Researcher: The target is an ArnR1-like winged helix-turn-helix domain-containing protein from the TACK group.

Target sequence: MKYRSRTDITAQILEAANGGVTKTKIMYKAFLSYAQLKEYLTVLVENKLLEYIEGEQIYKTTDKGNRFLKIYNQIGEYVAPDLEK

Starting nanobody, numbered sequentially along the chain: QVKLEESGGGLVQAGGSLRLSCAASGSISIVNAIGWFRQAPGKEREFVADIILVNSGTYYADSVKGRFTIYRDNYKNTVYLQMNSLKPEDTAVYYCNALSLELLPDYWGQGTQVTVSS

Computed backbone of the complex, before any changes:
């Protein structure tokens, strides 16, 4: 079992919600308890990384969320492999 | 908190060059990327260029590739946007933006006007 930071969990949620998905699918794709799901969705919507589309009851990753992902992936790619050597 | 201050805007002839500066201060150790965005009258704010501070990796909008260069000065905590071969359609208010993966609110500067005359 690998431990995940809050930033790792955020990235998994944003990746899962690209194109728009239900909160239940986010929960399963990001391996969250219901309590974690509620906390993360609240914070990510407040910070405009996700948007909630009420009429369809889905969450969708925003342009800001996708910029977060791009930066997250670049930092992980350069930092983690080098440090393990 | 992070504070951003843009400078270097102005009026320039088509084909000319300008260099914008974005000076960052405050809790800059938490900043992972600094980017430039622009907003022309009647249009939405659009992405121009980004630099990732840990590795200096850069990204550009297609409309500016080959003409604009983003780079940083580690000694001054300043990011620059060198704009060459300027066109009238580059006329906009240019904003710098700081993004932290750790603190989710991003940070914006006040903007600097760039006007390119034909």
């Amino acid at each position: 079992m690998k431990y995940r930071s809050r930033t790792d969990i955020t990235a998994q949620i944003l990746e899962a919600a690209n194109g728009g998905v239900t909160k239940t699918k986010i929960m399963y794709k990001a391996f969250l308890s219901y309590a974690q799901l509620k906390e993360y969705l609240t914070v990510l919507v407040e910070n405009k990384l996700l948007e909630y589309i009420e009429g369809e009851q889905i969450y969708k990753t925003t342009d800001k969320g996708n910029r977060f992902l791009k930066i997250y992936n670049q930092i992980g790619e350069y930092v983690a492999p080098d440090l393990e050597k | 908190q992070v504070k951003l201050e843009e400078s270097g805007g102005g009026l320039v002839q088509a084909g000319g060059s300008l260099r914008l500066s974005c000076a960052a201060s405050g809790s800059i150790s938490i900043v992972n990327a600094i980017g430039w965005f622009r907003q022309a009258p009647g249009k939405e704010r659009e992405f121009v260029a980004d630099i990732i501070l840990v590795n200096s990796g850069t990204y550009y909008a297609d409309s500016v590739k080959g003409r604009f260069t983003i780079y940083r000065d580690n000694y001054k905590n300043t990011v620059y946007l060198q704009m060459n071969s300027l066109k009238p359609e580059d006329t906009a208010v240019y904003y710098c933006n700081a993004l932290s993966l750790e603190l989710l609110p991003d940070y914006w500067g006040q903007g600097t006007q760039v006007t390119v005359s034909s």

Modeller: All the structures and effects on binding here come from computation rather than measurement.

Researcher: The first round changes the binder's CDR3, with L to F at position 104 and D to M at position 106. What happens?

Modeller: Predicted binding is greatly reduced. L104 originally rests against the target's N47, L49 and F68, while D106 forms a salt bridge with target K64. The variant cannot be placed reliably, so its contacts are unknown. The starting design remains our template, the best so far.

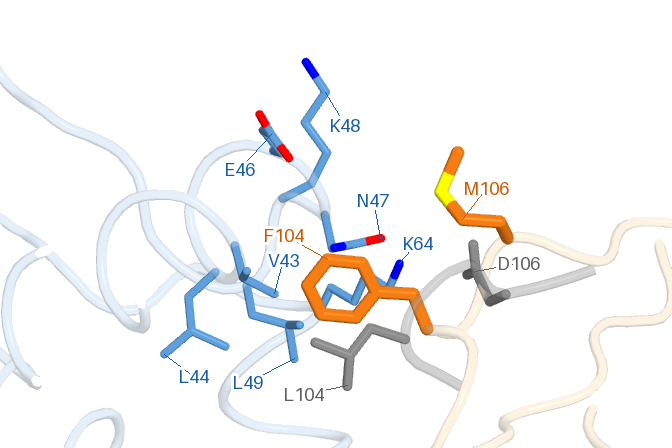
L to F at position 104 and D to M at position 106, overlaid on the earlier pose near N47, L49 and K64, with old side chains gray, new ones orange and target residues blue. Dashes in these pictures mark polar contacts in a single prediction; a bond that most other predictions lack is treated as absent in the text.

Researcher: What about Y to D at position 59 with D to W at position 106?

Modeller: Predicted binding is essentially unchanged, so the template stays. Position 59 trades packing and a hydrogen bond to target Q74 for a salt bridge with K70. Position 106 loses its bridge but covers the target's L49, K64 and F68. These exchanges may cancel.

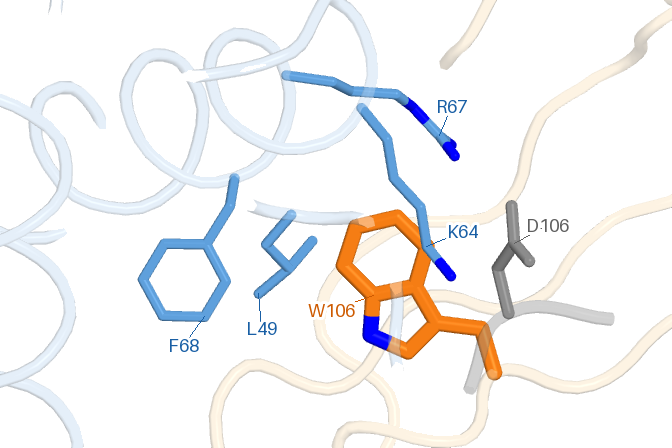
D to W at position 106, beside target L49, K64 and F68.

Researcher: And L to Y at position 99 with D to E at position 106?

Modeller: Predicted affinity is lower. Y99 keeps the contacts with target R67 and I71 and adds F68, the salt bridge from position 106 moves from target K64 to R67, and binder P105 leaves target N47. These contacts don't clearly explain the decline.

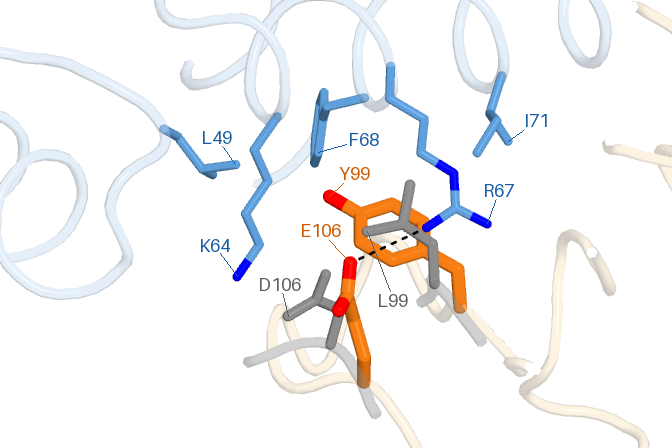
L to Y at position 99 and D to E at position 106, near target K64, R67 and F68.

Researcher: Next is N to S at position 32 and V to L at position 54.

Modeller: The predicted effect is about neutral, and neither swap is kept. The shorter S32 only grazes target I75, where asparagine sat closely, while L54 reaches target Y78, perhaps compensating.

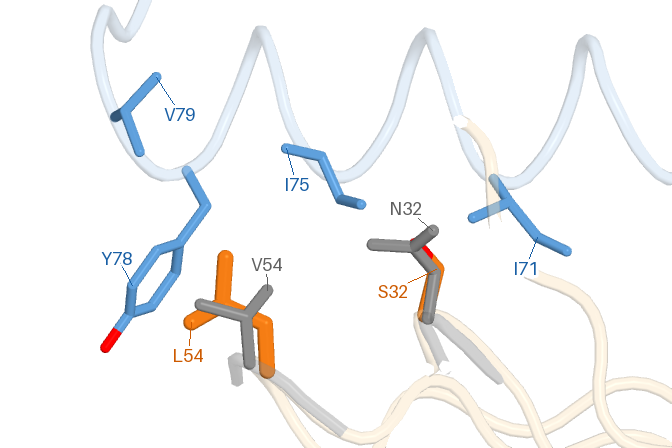
N to S at position 32 and V to L at position 54, near target I75 and Y78.

Researcher: How about D to E at position 50, Y to L at position 59, N to L at position 97 and L to S at position 101?

Modeller: That variant is predicted to bind far worse, with no dependable pose. In the template, D50 and N97 make polar bonds to target R67, Y59 hydrogen-bonds to target Q74, and L101 nestles among the target's T7, F68, I71 and Y72. Disturbing both polar pairing and hydrophobic packing is probably costly, though no single swap can be blamed.

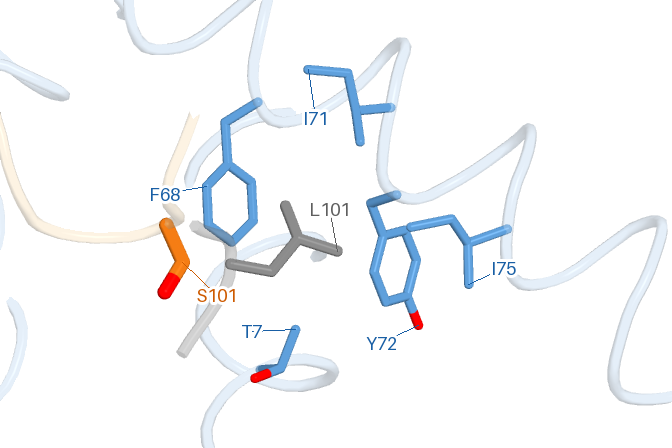
L to S at position 101, overlaid on the earlier pose near target F68, I71 and Y72.

Researcher: Now take D to E at position 50, L to Y at position 101, L to G at position 104 and P to F at position 105.

Modeller: Predicted affinity is about the same, but the binder sits differently. Position 50 leaves target R67 for S33 and Y34, and position 101 leaves its hydrophobic patch for target S33 and Q36. G104 makes little contact, and F105 meets target M1. This says little about tolerance at the original site, and the template stands.

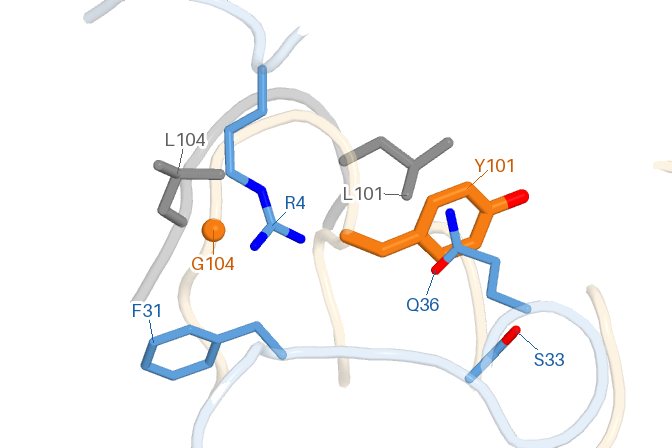
L to Y at position 101 and L to G at position 104, near target R4, F31, S33 and Q36, with the old binder overlaid on the new pose.

Researcher: What comes of G to V at position 57 and L to F at position 99?

Modeller: Predicted affinity increases, and this becomes the template. V57 touches target Q74, where glycine had no lasting contact. F99 retains the target's R67 and I71 and extends to K64 and F68, its ring plausibly suiting both an aromatic neighbour and the carbon stems of basic side chains. Binder N55 also gains a hydrogen bond to Q74. Either swap could be responsible.

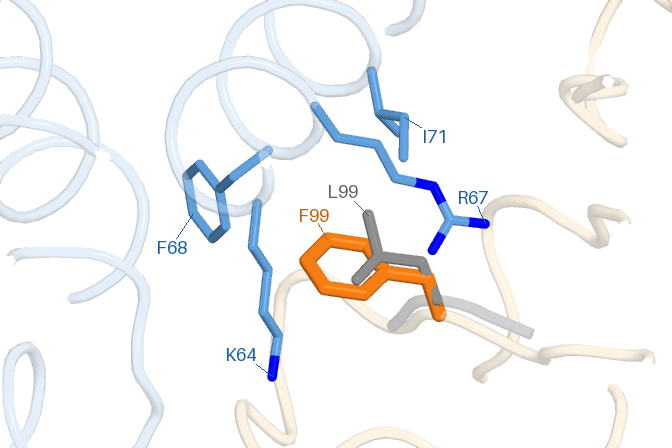
L to F at position 99, among target K64, R67, F68 and I71.

Researcher: On that template, what do I to V at position 52 and L to Q at position 104 do?

Modeller: They leave predicted binding roughly unchanged and are not carried forward. V52 keeps target Q74 but loses I71, and Q104 gives up leucine's contacts with target N47, L49 and F68. Why that costs so little is unclear.

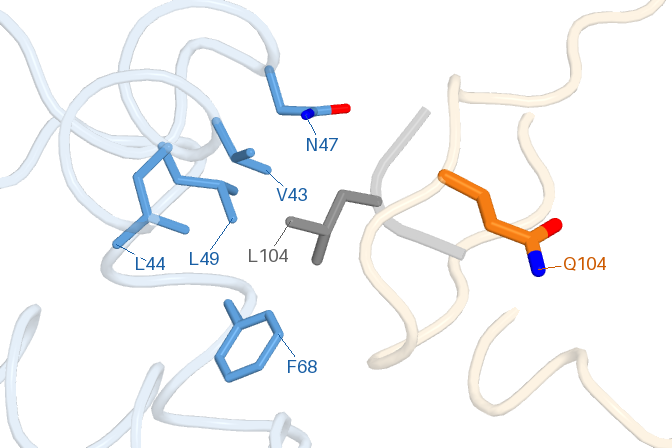
L to Q at position 104, near target N47, L49 and F68.

Researcher: And D to Y at position 50 with F to V at position 99?

Modeller: The predicted effect is negative. Y50 lies against target R67 but cannot form aspartate's salt bridge, and binder N97 loses its hydrogen bond to that arginine. The small V99 reaches only target I71. Lost charge pairing and thinner packing may both contribute.

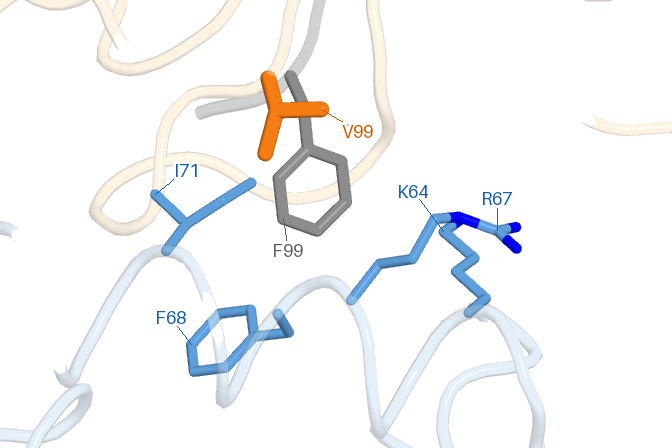
F to V at position 99, beside target R67, F68 and I71.

Researcher: This round has I to V at position 52, L to F at position 103, P to A at position 105 and D to E at position 106.

Modeller: Predicted binding is improved, and all four enter the template. The longer E106 lies along target K64, aspartate's former charge partner, and bridges to R67. V52 keeps target I71 and Q74, A105 drops target N47, and position 103 still has no stable contact. The cause is uncertain, since V52 and E106 each appeared earlier without a gain.

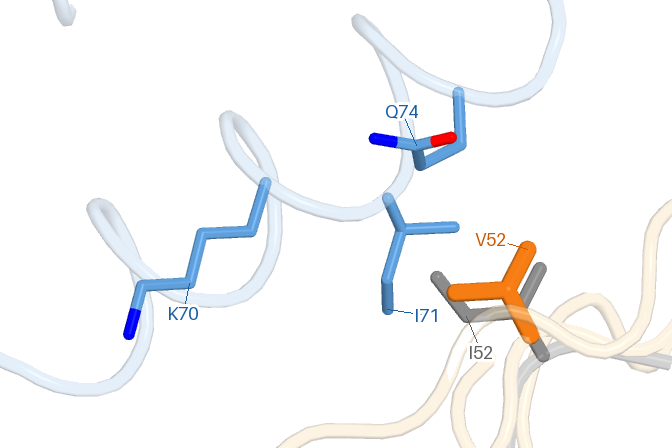
I to V at position 52, near target K70, I71 and Q74.

Researcher: What about V to K at position 52 and S to D at position 56?

Modeller: Predicted affinity is higher, so the template takes both. K52 keeps valine's contacts, adds target I75 and hydrogen-bonds to Q74, as suits a long carbon chain with a polar tip. Binder N55 now bonds to the backbone of target Q74 and I75, although some other contacts with Q74 go. D56, like serine, has no persistent partner, so K52 seems the likelier contributor, but it is not tested alone.

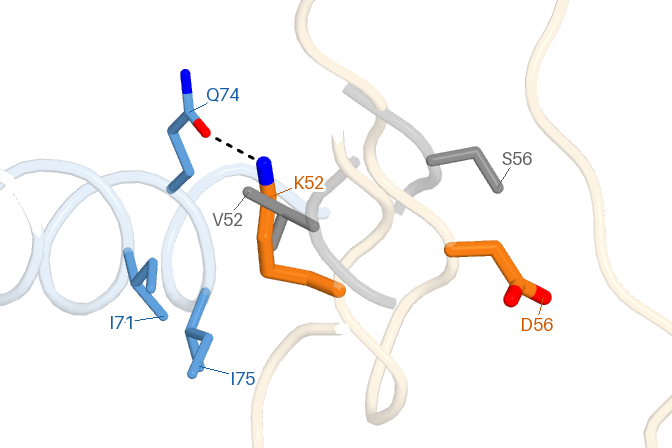
V to K at position 52 and S to D at position 56, with target I71, Q74 and I75.

Researcher: Then N to W at position 32 and D to F at position 50?

Modeller: Predicted affinity decreases sharply, and no trustworthy pose emerges. The template's N32 touches target I75, and D50 pairs with target R67. Phenylalanine removes that negative charge, and either large ring might crowd the interface.

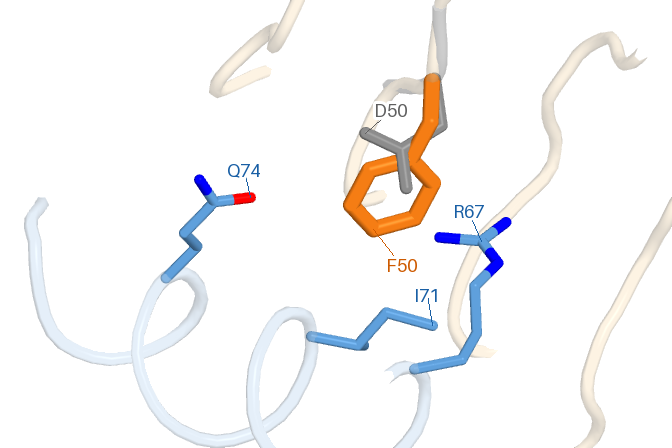
D to F at position 50, overlaid on the earlier pose near target R67, I71 and Q74.

Researcher: How do V to L at position 54 and E to L at position 106 fare?

Modeller: The predicted effect is strongly negative, leaving the binder's placement uncertain. In this template, V54 contacts target I75 and E106 lies against target K64. L54 was tolerated in an earlier pairing, so suspicion falls on losing an acid near basic residues. Yet W106 was tolerated too, so charge alone cannot explain it.

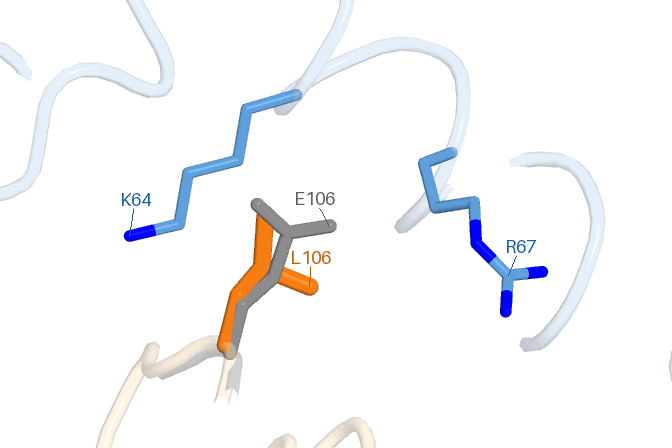
E to L at position 106, overlaid on the earlier pose near target K64 and R67.

Researcher: Consider K to M at position 52, Y to L at position 59, L to Y at position 104 and A to L at position 105.

Modeller: This design is predicted to bind worse. M52 preserves lysine's packing but loses the hydrogen bond to target Q74, L59 no longer reaches Q74, and binder N55 loses its bonds to the target backbone. L105, like alanine, merely brushes target K64. Y104 adds hydrogen bonds to target R6 and T10, apparently not enough to compensate.

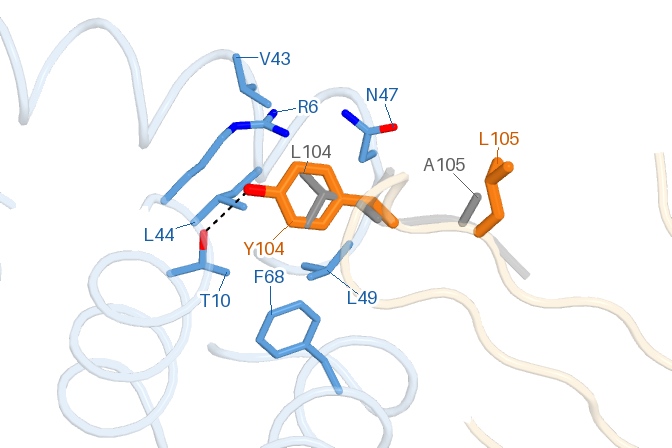
L to Y at position 104 and A to L at position 105, with target R6, T10, L49 and F68.

Researcher: And D to L at position 50 with F to E at position 99?

Modeller: Predicted affinity is much lower, with no convincing pose. Leucine cannot replace D50's salt bridge to target R67, and glutamate puts a charge where F99 met target F68 and I71. Both could hurt.

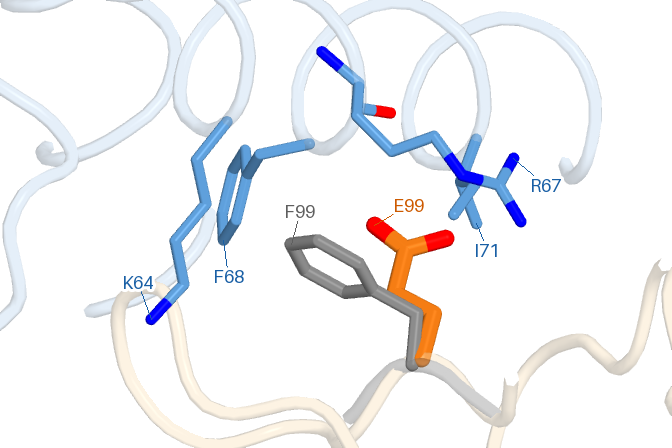
F to E at position 99, overlaid on the earlier pose near target R67, F68 and I71.

Researcher: What about N to T at position 32 and L to D at position 101?

Modeller: Predicted binding is heavily reduced, and the pose changes. T32 loses target I75. Position 101 leaves the target's T7, F68, I71 and Y72 and ends up against E39, a like charge. The original hydrophobic patch probably accommodates aspartate poorly.

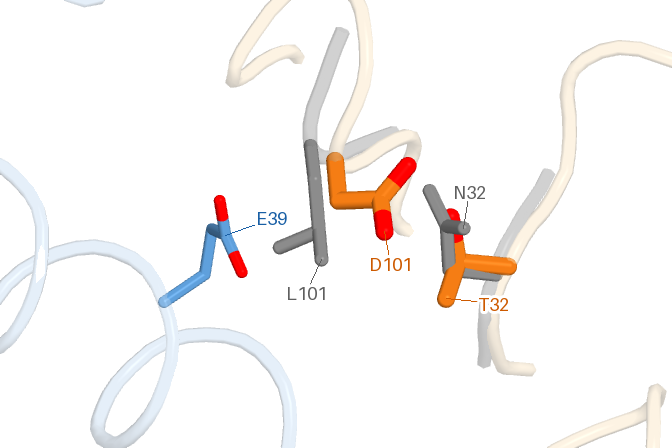
L to D at position 101 and N to T at position 32, with target E39 and the old binder overlaid on the new pose.

Researcher: Which design is best overall?

Modeller: The template from round eleven, which is predicted to bind far better than the start and has a confidently modelled interface. It carries K52, D56, V57, F99, F103, A105 and E106.

Final sequence: QVKLEESGGGLVQAGGSLRLSCAASGSISIVNAIGWFRQAPGKEREFVADIKLVNDVTYYADSVKGRFTIYRDNYKNTVYLQMNSLKPEDTAVYYCNAFSLEFLAEYWGQGTQVTVSS

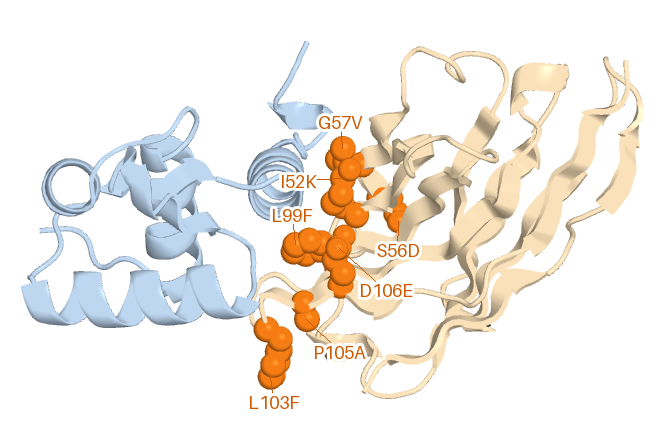
The final complex, with the target pale blue, the binder pale orange and side chains that differ from the start as orange spheres.

Researcher: So what does this target want from a binder?

Modeller: The predictions favor hydrophobic packing flanked by polar partners along the target helix from K64 to I75. Because swaps always came in groups, individual preferences are inferences.

In the binder's CDR3, they favor aromatic F99 and hydrophobic L101 against target F68 and I71. L104 covers target L49 but seems less essential. An acid at binder position 106 suits the nearby basic residues, though tryptophan can be tolerated.

For the polar contacts, they favor acidic D50 and hydrogen-bonding N97 facing target R67, and a long, polar-tipped K52 working with N55 and aromatic Y59 around target Q74.

They argue against hydrophobic or aromatic replacements for binder D50, small or acidic side chains at positions 99 and 101, and giving up the CDR2 hydrogen bonds for extra contacts elsewhere.